Q: How does a binder grip a helical surface where leucines and a tyrosine lie among charged side chains? That is the problem posed by this helix-turn-helix domain-containing protein from Candidatus Ornithospirochaeta.

The target: MEERTTSLRHRIPTEKRQECLKLFEQGYGYKKTAQLAGLNTYTVREYKRRFAAGDNSWAYRGGITV

The starting nanobody: QVQLQESGGGLVQAGGSLRLSCAASGSISSFLELGWYRQAPGKQRELVAVIIGDLLIYADSVKGRFTISRDNAKNTVYLQMDSLRPEDTAVYYCNAGKGPDDDPEYWGQGTQVTVSS

Predicted starting complex, target first:
Amino acid sequence: MEERTTSLRHRIPTEKRQECLKLFEQGYGYKKTAQLAGLNTYTVREYKRRFAAGDNSWAYRGGITV
Amino acid sequence: QVQLQESGGGLVQAGGSLRLSCAASGSISSFLELGWYRQAPGKQRELVAVIIGDLLIYADSVKGRFTISRDNAKNTVYLQMDSLRPEDTAVYYCNAGKGPDDDPEYWGQGTQVTVSS
Repeated sequence: MEERTTSLRHRIPTEKRQECLKLFEQGYGYKKTAQLAGLNTYTVREYKRRFAAGDNSWAYRGGITV
Repeated sequence: QVQLQESGGGLVQAGGSLRLSCAASGSISSFLELGWYRQAPGKQRELVAVIIGDLLIYADSVKGRFTISRDNAKNTVYLQMDSLRPEDTAVYYCNAGKGPDDDPEYWGQGTQVTVSS
């Protein structure tokens, strides 16, 4: 499994963030979600923390909060 | 308990196609996760493709070339592999799981895919 690193010039594609959201909605934890999406585990852990707090804005283009 | 048996592996030229099949000894309709992983010599096992409910997830390296599908009536999961490359050479494993992280997983014995240049 390849772990991806995020640089200051790159954003995680919205498609991958949406995959994380859908996996969290299915009950997946952040570790397996990161493995499935091919993302850094610490990044997905933060997504999970925000998801658990009812904040899904990270999963949409531009991080738009509703 | 479910047993998984892969088939369809073999030797193929680069640019060619193979279809892998994973036959289950019981119903696959209750499995949330159905997927394919692969392991090349000296490397860790990696995700190729997985079906989770309605969600399809592919490794970046195979997007656009590989297609996962299932046939619940035949208790079979498929991996259509097109535009094969030498780096796709690996043992391919079928995987099934009933749910998230801590649920039991089932694995097949694997089928070898070798892509020659």

A: It has to cover the greasy parts without stranding a charge away from water. Every structure and binding outcome here is a computer prediction, with nothing measured. Numbering is sequential along each chain, not by an antibody scheme, and each candidate is compared with the parent, the best design so far.

Q: L32F replaces a CDR1 leucine resting on target Tyr28. Is that a gain or a loss for predicted binding?

A: Seemingly a loss. The phenylalanine lies against target Gln26 instead, suggesting that the rigid ring fits less well beside the tyrosine.

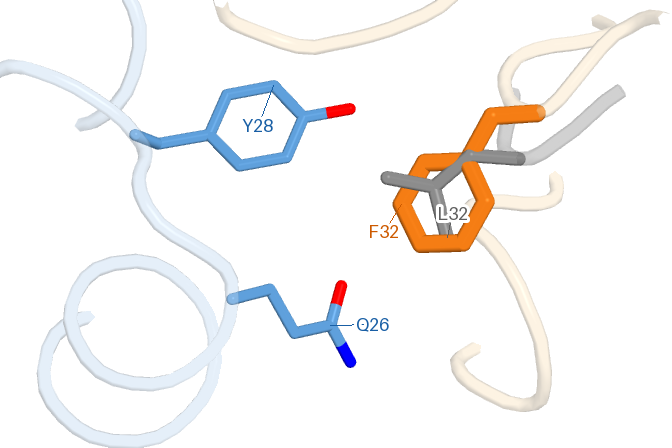
L32F near target Gln26 and Tyr28, with the old side chain gray, the new one orange and target residues blue. The close-ups each come from a single predicted structure, whose polar contacts are dashed; the discussion ignores those that don't recur across predictions.

Q: L55W enlarges a CDR2 leucine touching target Lys22 and Leu23. Is the prediction gain, loss or neutral?

A: Loss. Tryptophan keeps both partners and adds target Glu19, while contacts form elsewhere with target Gln35 and Leu36. But binder Ile52 leaves target Leu23 and Tyr28, and binder Ile57 also leaves that leucine. The bulk probably disturbs its neighbours' fit.

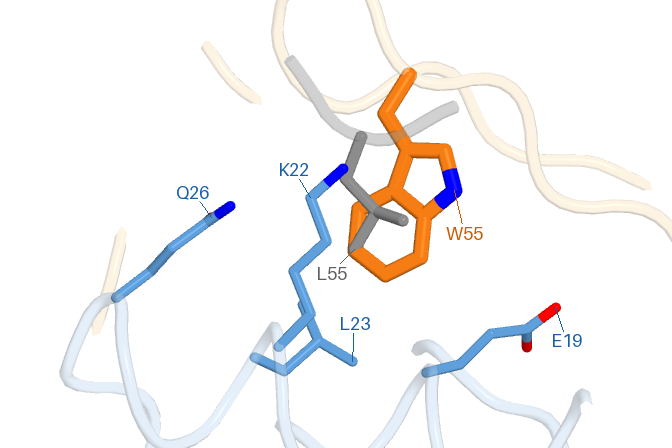
L55W beside target Glu19, Lys22, Leu23 and Gln26.

Q: D102E lengthens a CDR3 aspartate with no lasting target contact. Predict the consequence for engagement.

A: Probably no change, so the parent stays. The glutamate keeps the charge and also finds no steady partner.

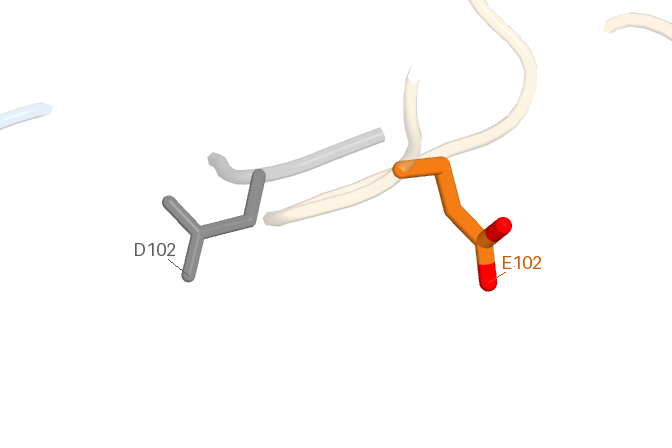
D102E, with the old binder laid onto the new pose and no target residue close enough to draw.

Q: Pair D102E with G99S, at a CDR3 glycine that grazes target Tyr28. What is the expected affinity change?

A: An increase, and both swaps enter the parent. Ser99 has no steady contact, Glu102 brushes target Lys32, and binder Glu33 stops packing against target Tyr28 but keeps its hydrogen bond. These contacts don't explain the gain. Since D102E alone is neutral, serine may restrain the loop, by itself or together with the glutamate.

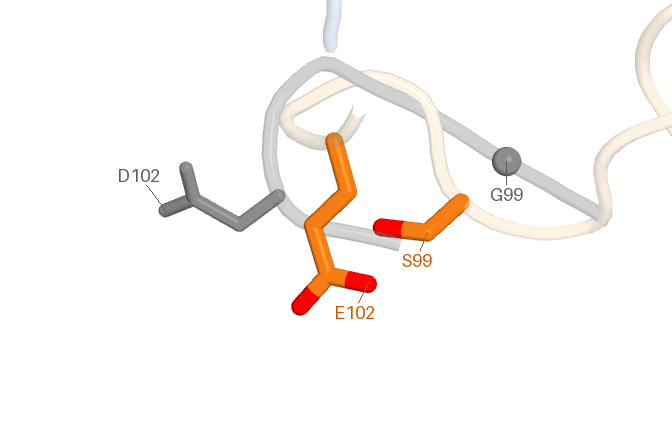
G99S and D102E, with no target residue close enough to draw.

Q: L55N makes the leucine against target Lys22 and Leu23 polar. Does the prediction show a gain or a loss?

A: Seemingly a large loss. The nanobody sits differently, with Asn55 hydrogen-bonding to the backbone of target Ala52 and touching target Ala53. An amide probably covers the original greasy patch poorly.

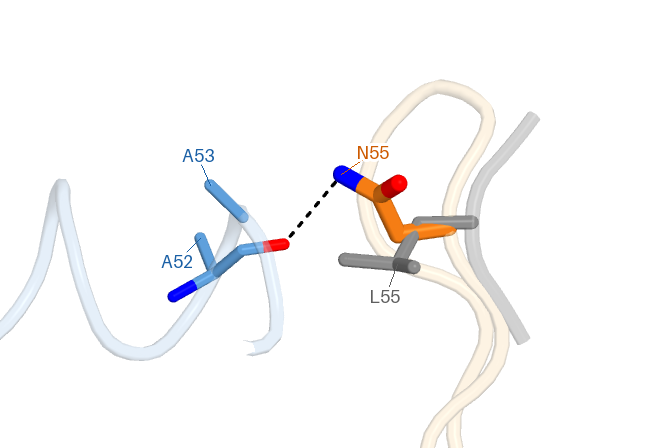
L55N near target Ala52 and Ala53, with the old binder laid onto the new pose.

Q: L32T and I57V shrink the leucine on target Tyr28 and a CDR2 isoleucine touching target Glu19, Leu23 and Leu36. Gain, loss or neutral?

A: A large predicted loss, with no reliable binding pose. Shorter side chains may leave both patches underfilled, though the blame can't be divided.

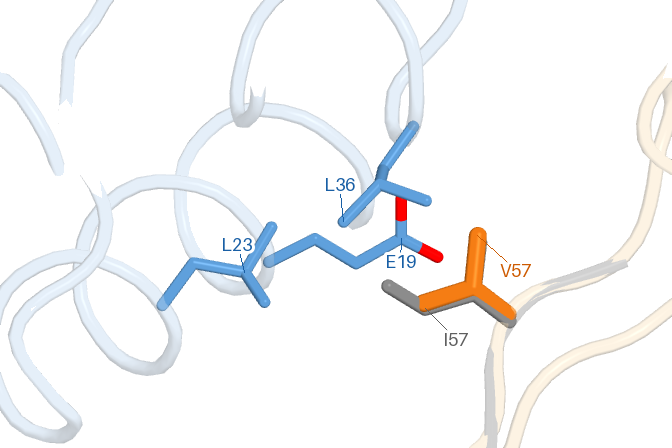
I57V laid onto the parent's pose, near target Glu19, Leu23 and Leu36.

Q: L55E puts an acid where leucine meets target Lys22 and Leu23, and E102Y replaces the glutamate brushing target Lys32. What happens to predicted engagement?

A: It is probably much weaker, and the nanobody's placement becomes uncertain. Charge beside target Leu23 may be costly despite the nearby lysine, but the tyrosine could also contribute.

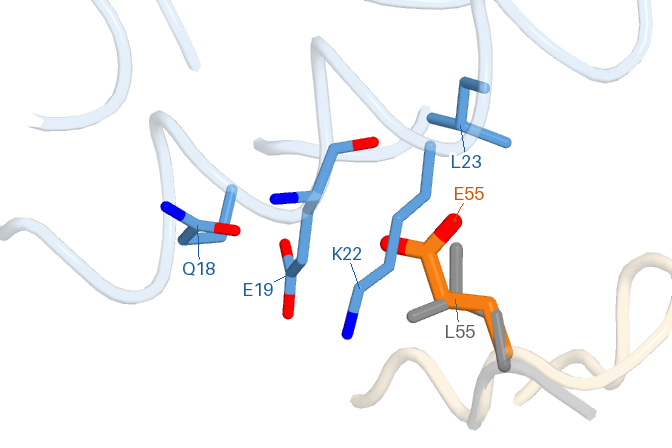
L55E laid onto the parent's pose, near target Gln18, Glu19, Lys22 and Leu23.

Q: I57D replaces the isoleucine on target Glu19, Leu23 and Leu36, while D101E lengthens a CDR3 aspartate hydrogen-bonded to target Gly29's backbone. What affinity change is expected?

A: A steep decrease, with no convincing complex. Asp57 would face leucines and a like charge, and Glu101 may overshoot the backbone bond. Either could be responsible.

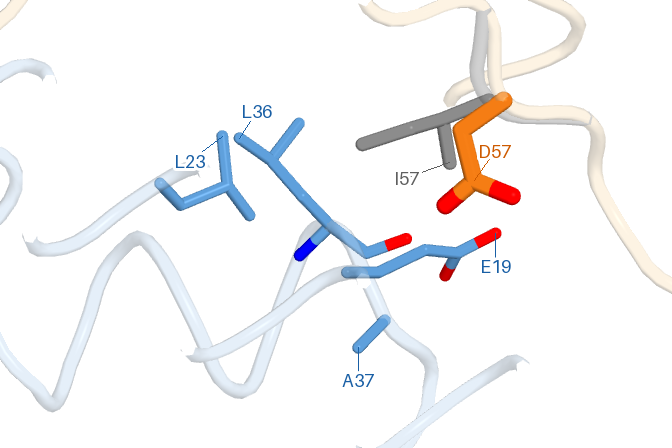
I57D laid onto the parent's pose, near target Glu19, Leu23, Leu36 and Ala37.

Q: P100L and D101L replace the CDR3 proline against target Gly27 and Tyr28 and the aspartate bonded to target Gly29. A gain or a loss?

A: Seemingly a heavy loss in predicted binding, and no dependable pose emerges. The pair removes both proline's rigidity and a hydrogen-bonding side chain, which may unsettle the loop.

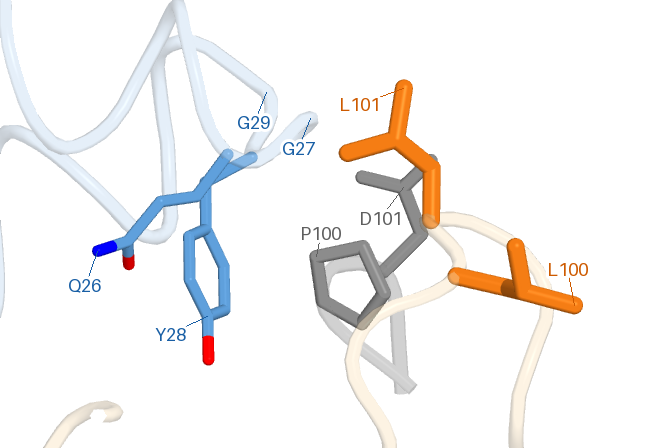
P100L and D101L near target Gln26, Gly27, Tyr28 and Gly29.

Q: G53P changes a CDR2 glycine with no steady contact, and D101T changes that same Gly29-bonded aspartate. How would you label this candidate?

A: A large predicted loss. Pro53's backbone hydrogen-bonds to target Gln26, but Thr101 only skims target Gly27. Binder Leu32 leaves target Tyr28, and target Glu19 touches binder Leu55 in place of Ile57. The new contacts apparently can't repay those lost.

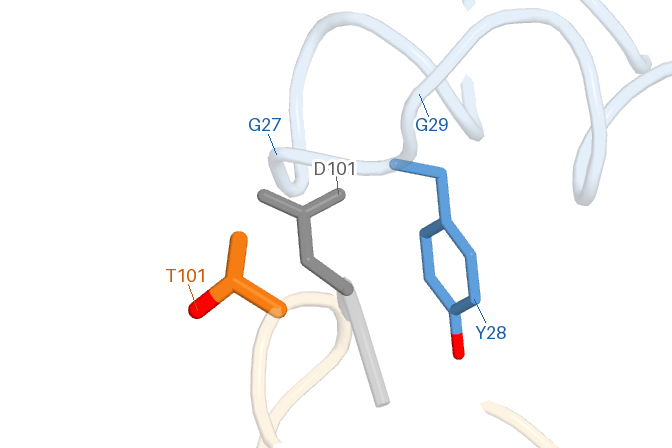
D101T near target Gly27, Tyr28 and Gly29.

Q: L32E turns the leucine on target Tyr28 into an acid. Predict the effect on engagement.

A: Probably far weaker engagement, with no trustworthy pose. Together with the phenylalanine result, this suggests that the position needs both nonpolar character and a suitable shape.

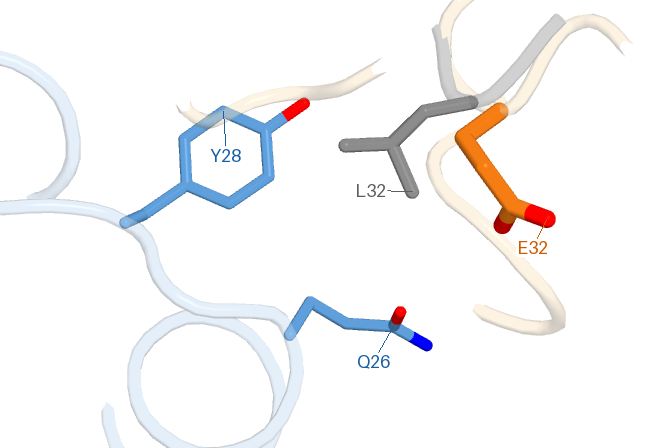
L32E laid onto the parent's pose, near target Gln26 and Tyr28.

Q: G53D adds an acid at the glycine without a steady partner, and L55G removes the side chain on target Lys22 and Leu23. What is expected of affinity?

A: A large decrease, and the binding geometry is unresolved. Losing leucine's packing would fit the other swaps there, although Asp53 may do its own harm.

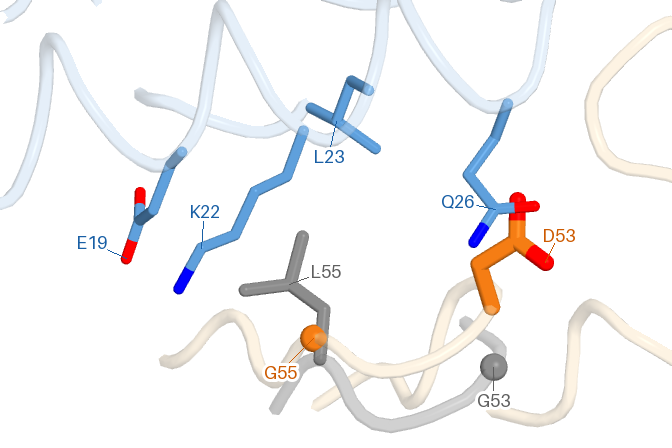
G53D and L55G laid onto the parent's pose, near target Glu19, Lys22, Leu23 and Gln26.

Q: Take E33W with I52W. In CDR1, Glu33 hydrogen-bonds to target Tyr28 and forms a salt bridge with target Lys32. In CDR2, Ile52 touches target Leu23, Gln26 and Tyr28. Gain or loss?

A: Seemingly a major loss, as the prediction can't place the nanobody with confidence. The bulky rings may crowd the site, and the salt bridge can no longer form.

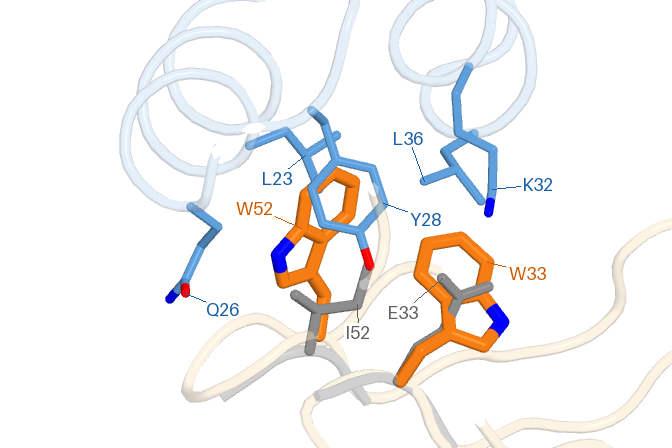
E33W and I52W laid onto the parent's pose, near target Leu23, Gln26, Tyr28, Lys32 and Leu36.

Q: And E33W alone, replacing that partner of target Tyr28 and Lys32: gain, loss or neutral?

A: A large predicted loss, again without a reliable pose. This swap is damaging enough by itself, perhaps through lost polar pairing, added bulk or both. The effect of I52W remains unknown.

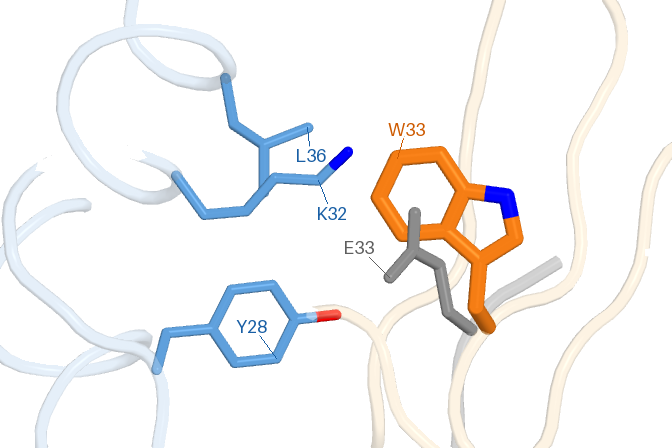
E33W near target Tyr28, Lys32 and Leu36.

Q: I57T brings a hydroxyl to where isoleucine meets target Glu19, Leu23 and Leu36. What follows for predicted engagement?

A: Probably much weaker engagement, with no settled pose. Threonine branches like isoleucine but is smaller and more polar, so nonpolar surface seems to matter here.

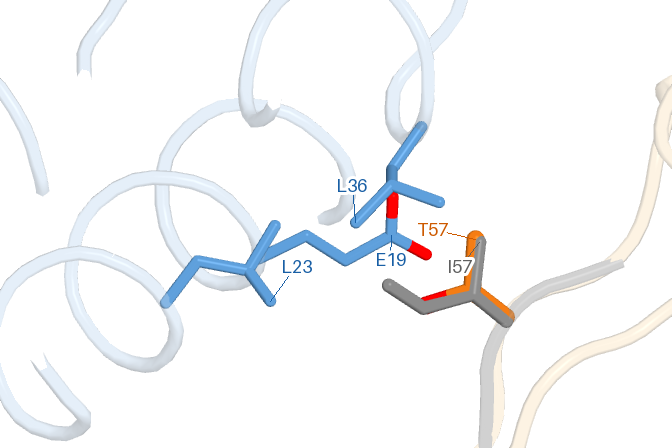
I57T laid onto the parent's pose, near target Glu19, Leu23 and Leu36.

Q: I57P swaps the same isoleucine, with the same partners, for proline. What is the expected change in affinity?

A: A sharp decrease, with no credible arrangement of the complex. Proline probably can't reach as far toward the target's leucines, and it may distort the binder's strand.

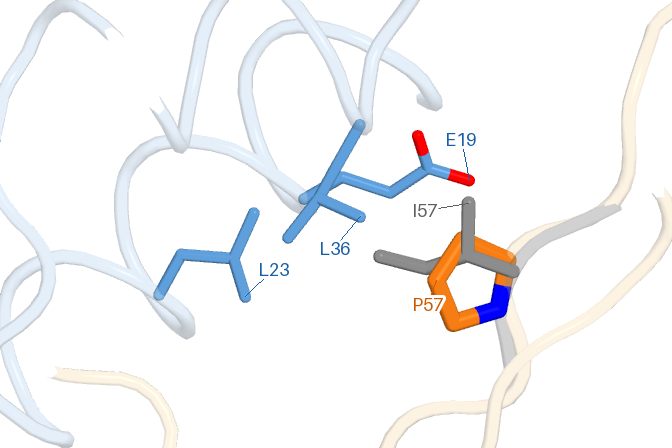
I57P laid onto the parent's pose, near target Glu19, Leu23 and Leu36.

Q: L56K replaces a CDR2 leucine that only grazes target Glu19. Is it a gain or a loss for predicted binding?

A: Seemingly a gain, and this candidate becomes the parent. Lysine also just grazes that glutamate, with no salt bridge, so direct contacts don't explain it. Longer-range attraction, or better solvation at the interface's edge, may help.

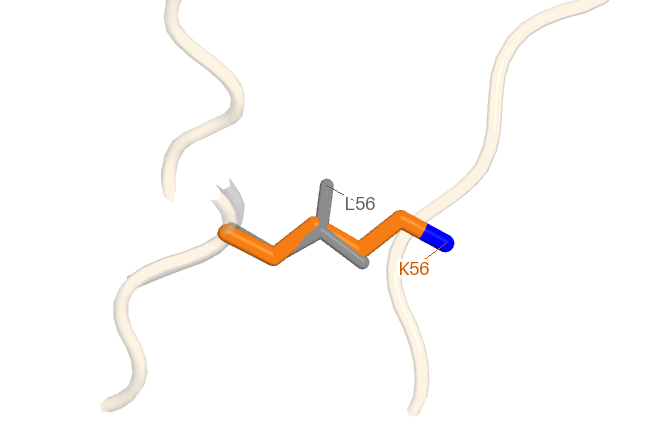
L56K, with no target residue close enough to draw.

Q: I52T and P100G replace the isoleucine now on target Gln26 and Tyr28 and the proline on target Gly27 and Tyr28. Gain, loss or neutral?

A: A large predicted loss, leaving the pose in doubt. Both swaps take carbon away from the target's tyrosine, and glycine may loosen CDR3, but neither swap is isolated.

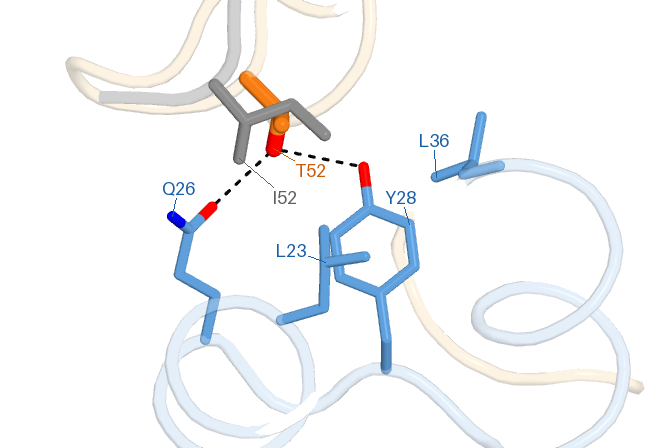
I52T near target Leu23, Gln26, Tyr28 and Leu36.

Q: Which design comes out best overall?

A: The one carrying L56K, G99S and D102E. Its predicted binding is far better than the starting design's, with moderate confidence in the interface.

Its sequence: QVQLQESGGGLVQAGGSLRLSCAASGSISSFLELGWYRQAPGKQRELVAVIIGDLKIYADSVKGRFTISRDNAKNTVYLQMDSLRPEDTAVYYCNAGKSPDEDPEYWGQGTQVTVSS

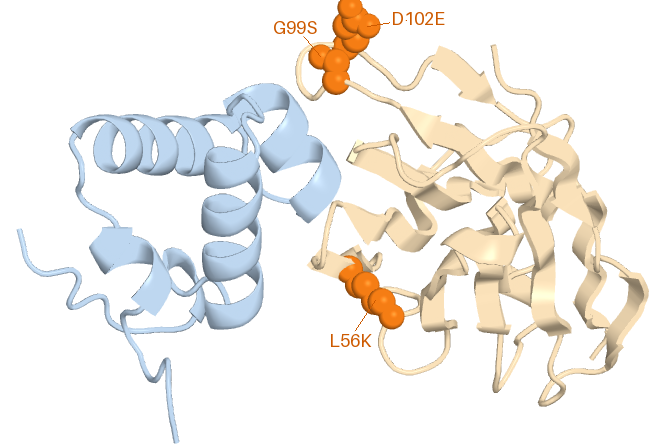
The final complex, with the target pale blue, the binder pale orange and the side chains changed by L56K, G99S and D102E as orange spheres.

Q: So what does this target want from a binder?

A: The predictions favor medium-sized aliphatic side chains over its greasy patch. Binder Leu32 and Ile52 cover target Tyr28, binder Leu55 covers target Lys22 and Leu23, and binder Ile57 spans target Glu19, Leu23 and Leu36. Binder Pro100 also meets the tyrosine, though it and Ile52 change only in paired swaps.

They also favor an acid at binder position 33, pairing with target Tyr28 and Lys32. Binder Asp101 looks worth keeping, again on paired evidence. Framework Leu47 touches target Leu36 and framework Asp60 pairs with target Lys16, but no candidate tests them.

The predicted gains come at the margins, from lysine at binder position 56 and serine at 99 together with glutamate at 102. At the central contacts, the predictions argue against bulky aromatics, and against making the nonpolar side chains shorter, polar or charged.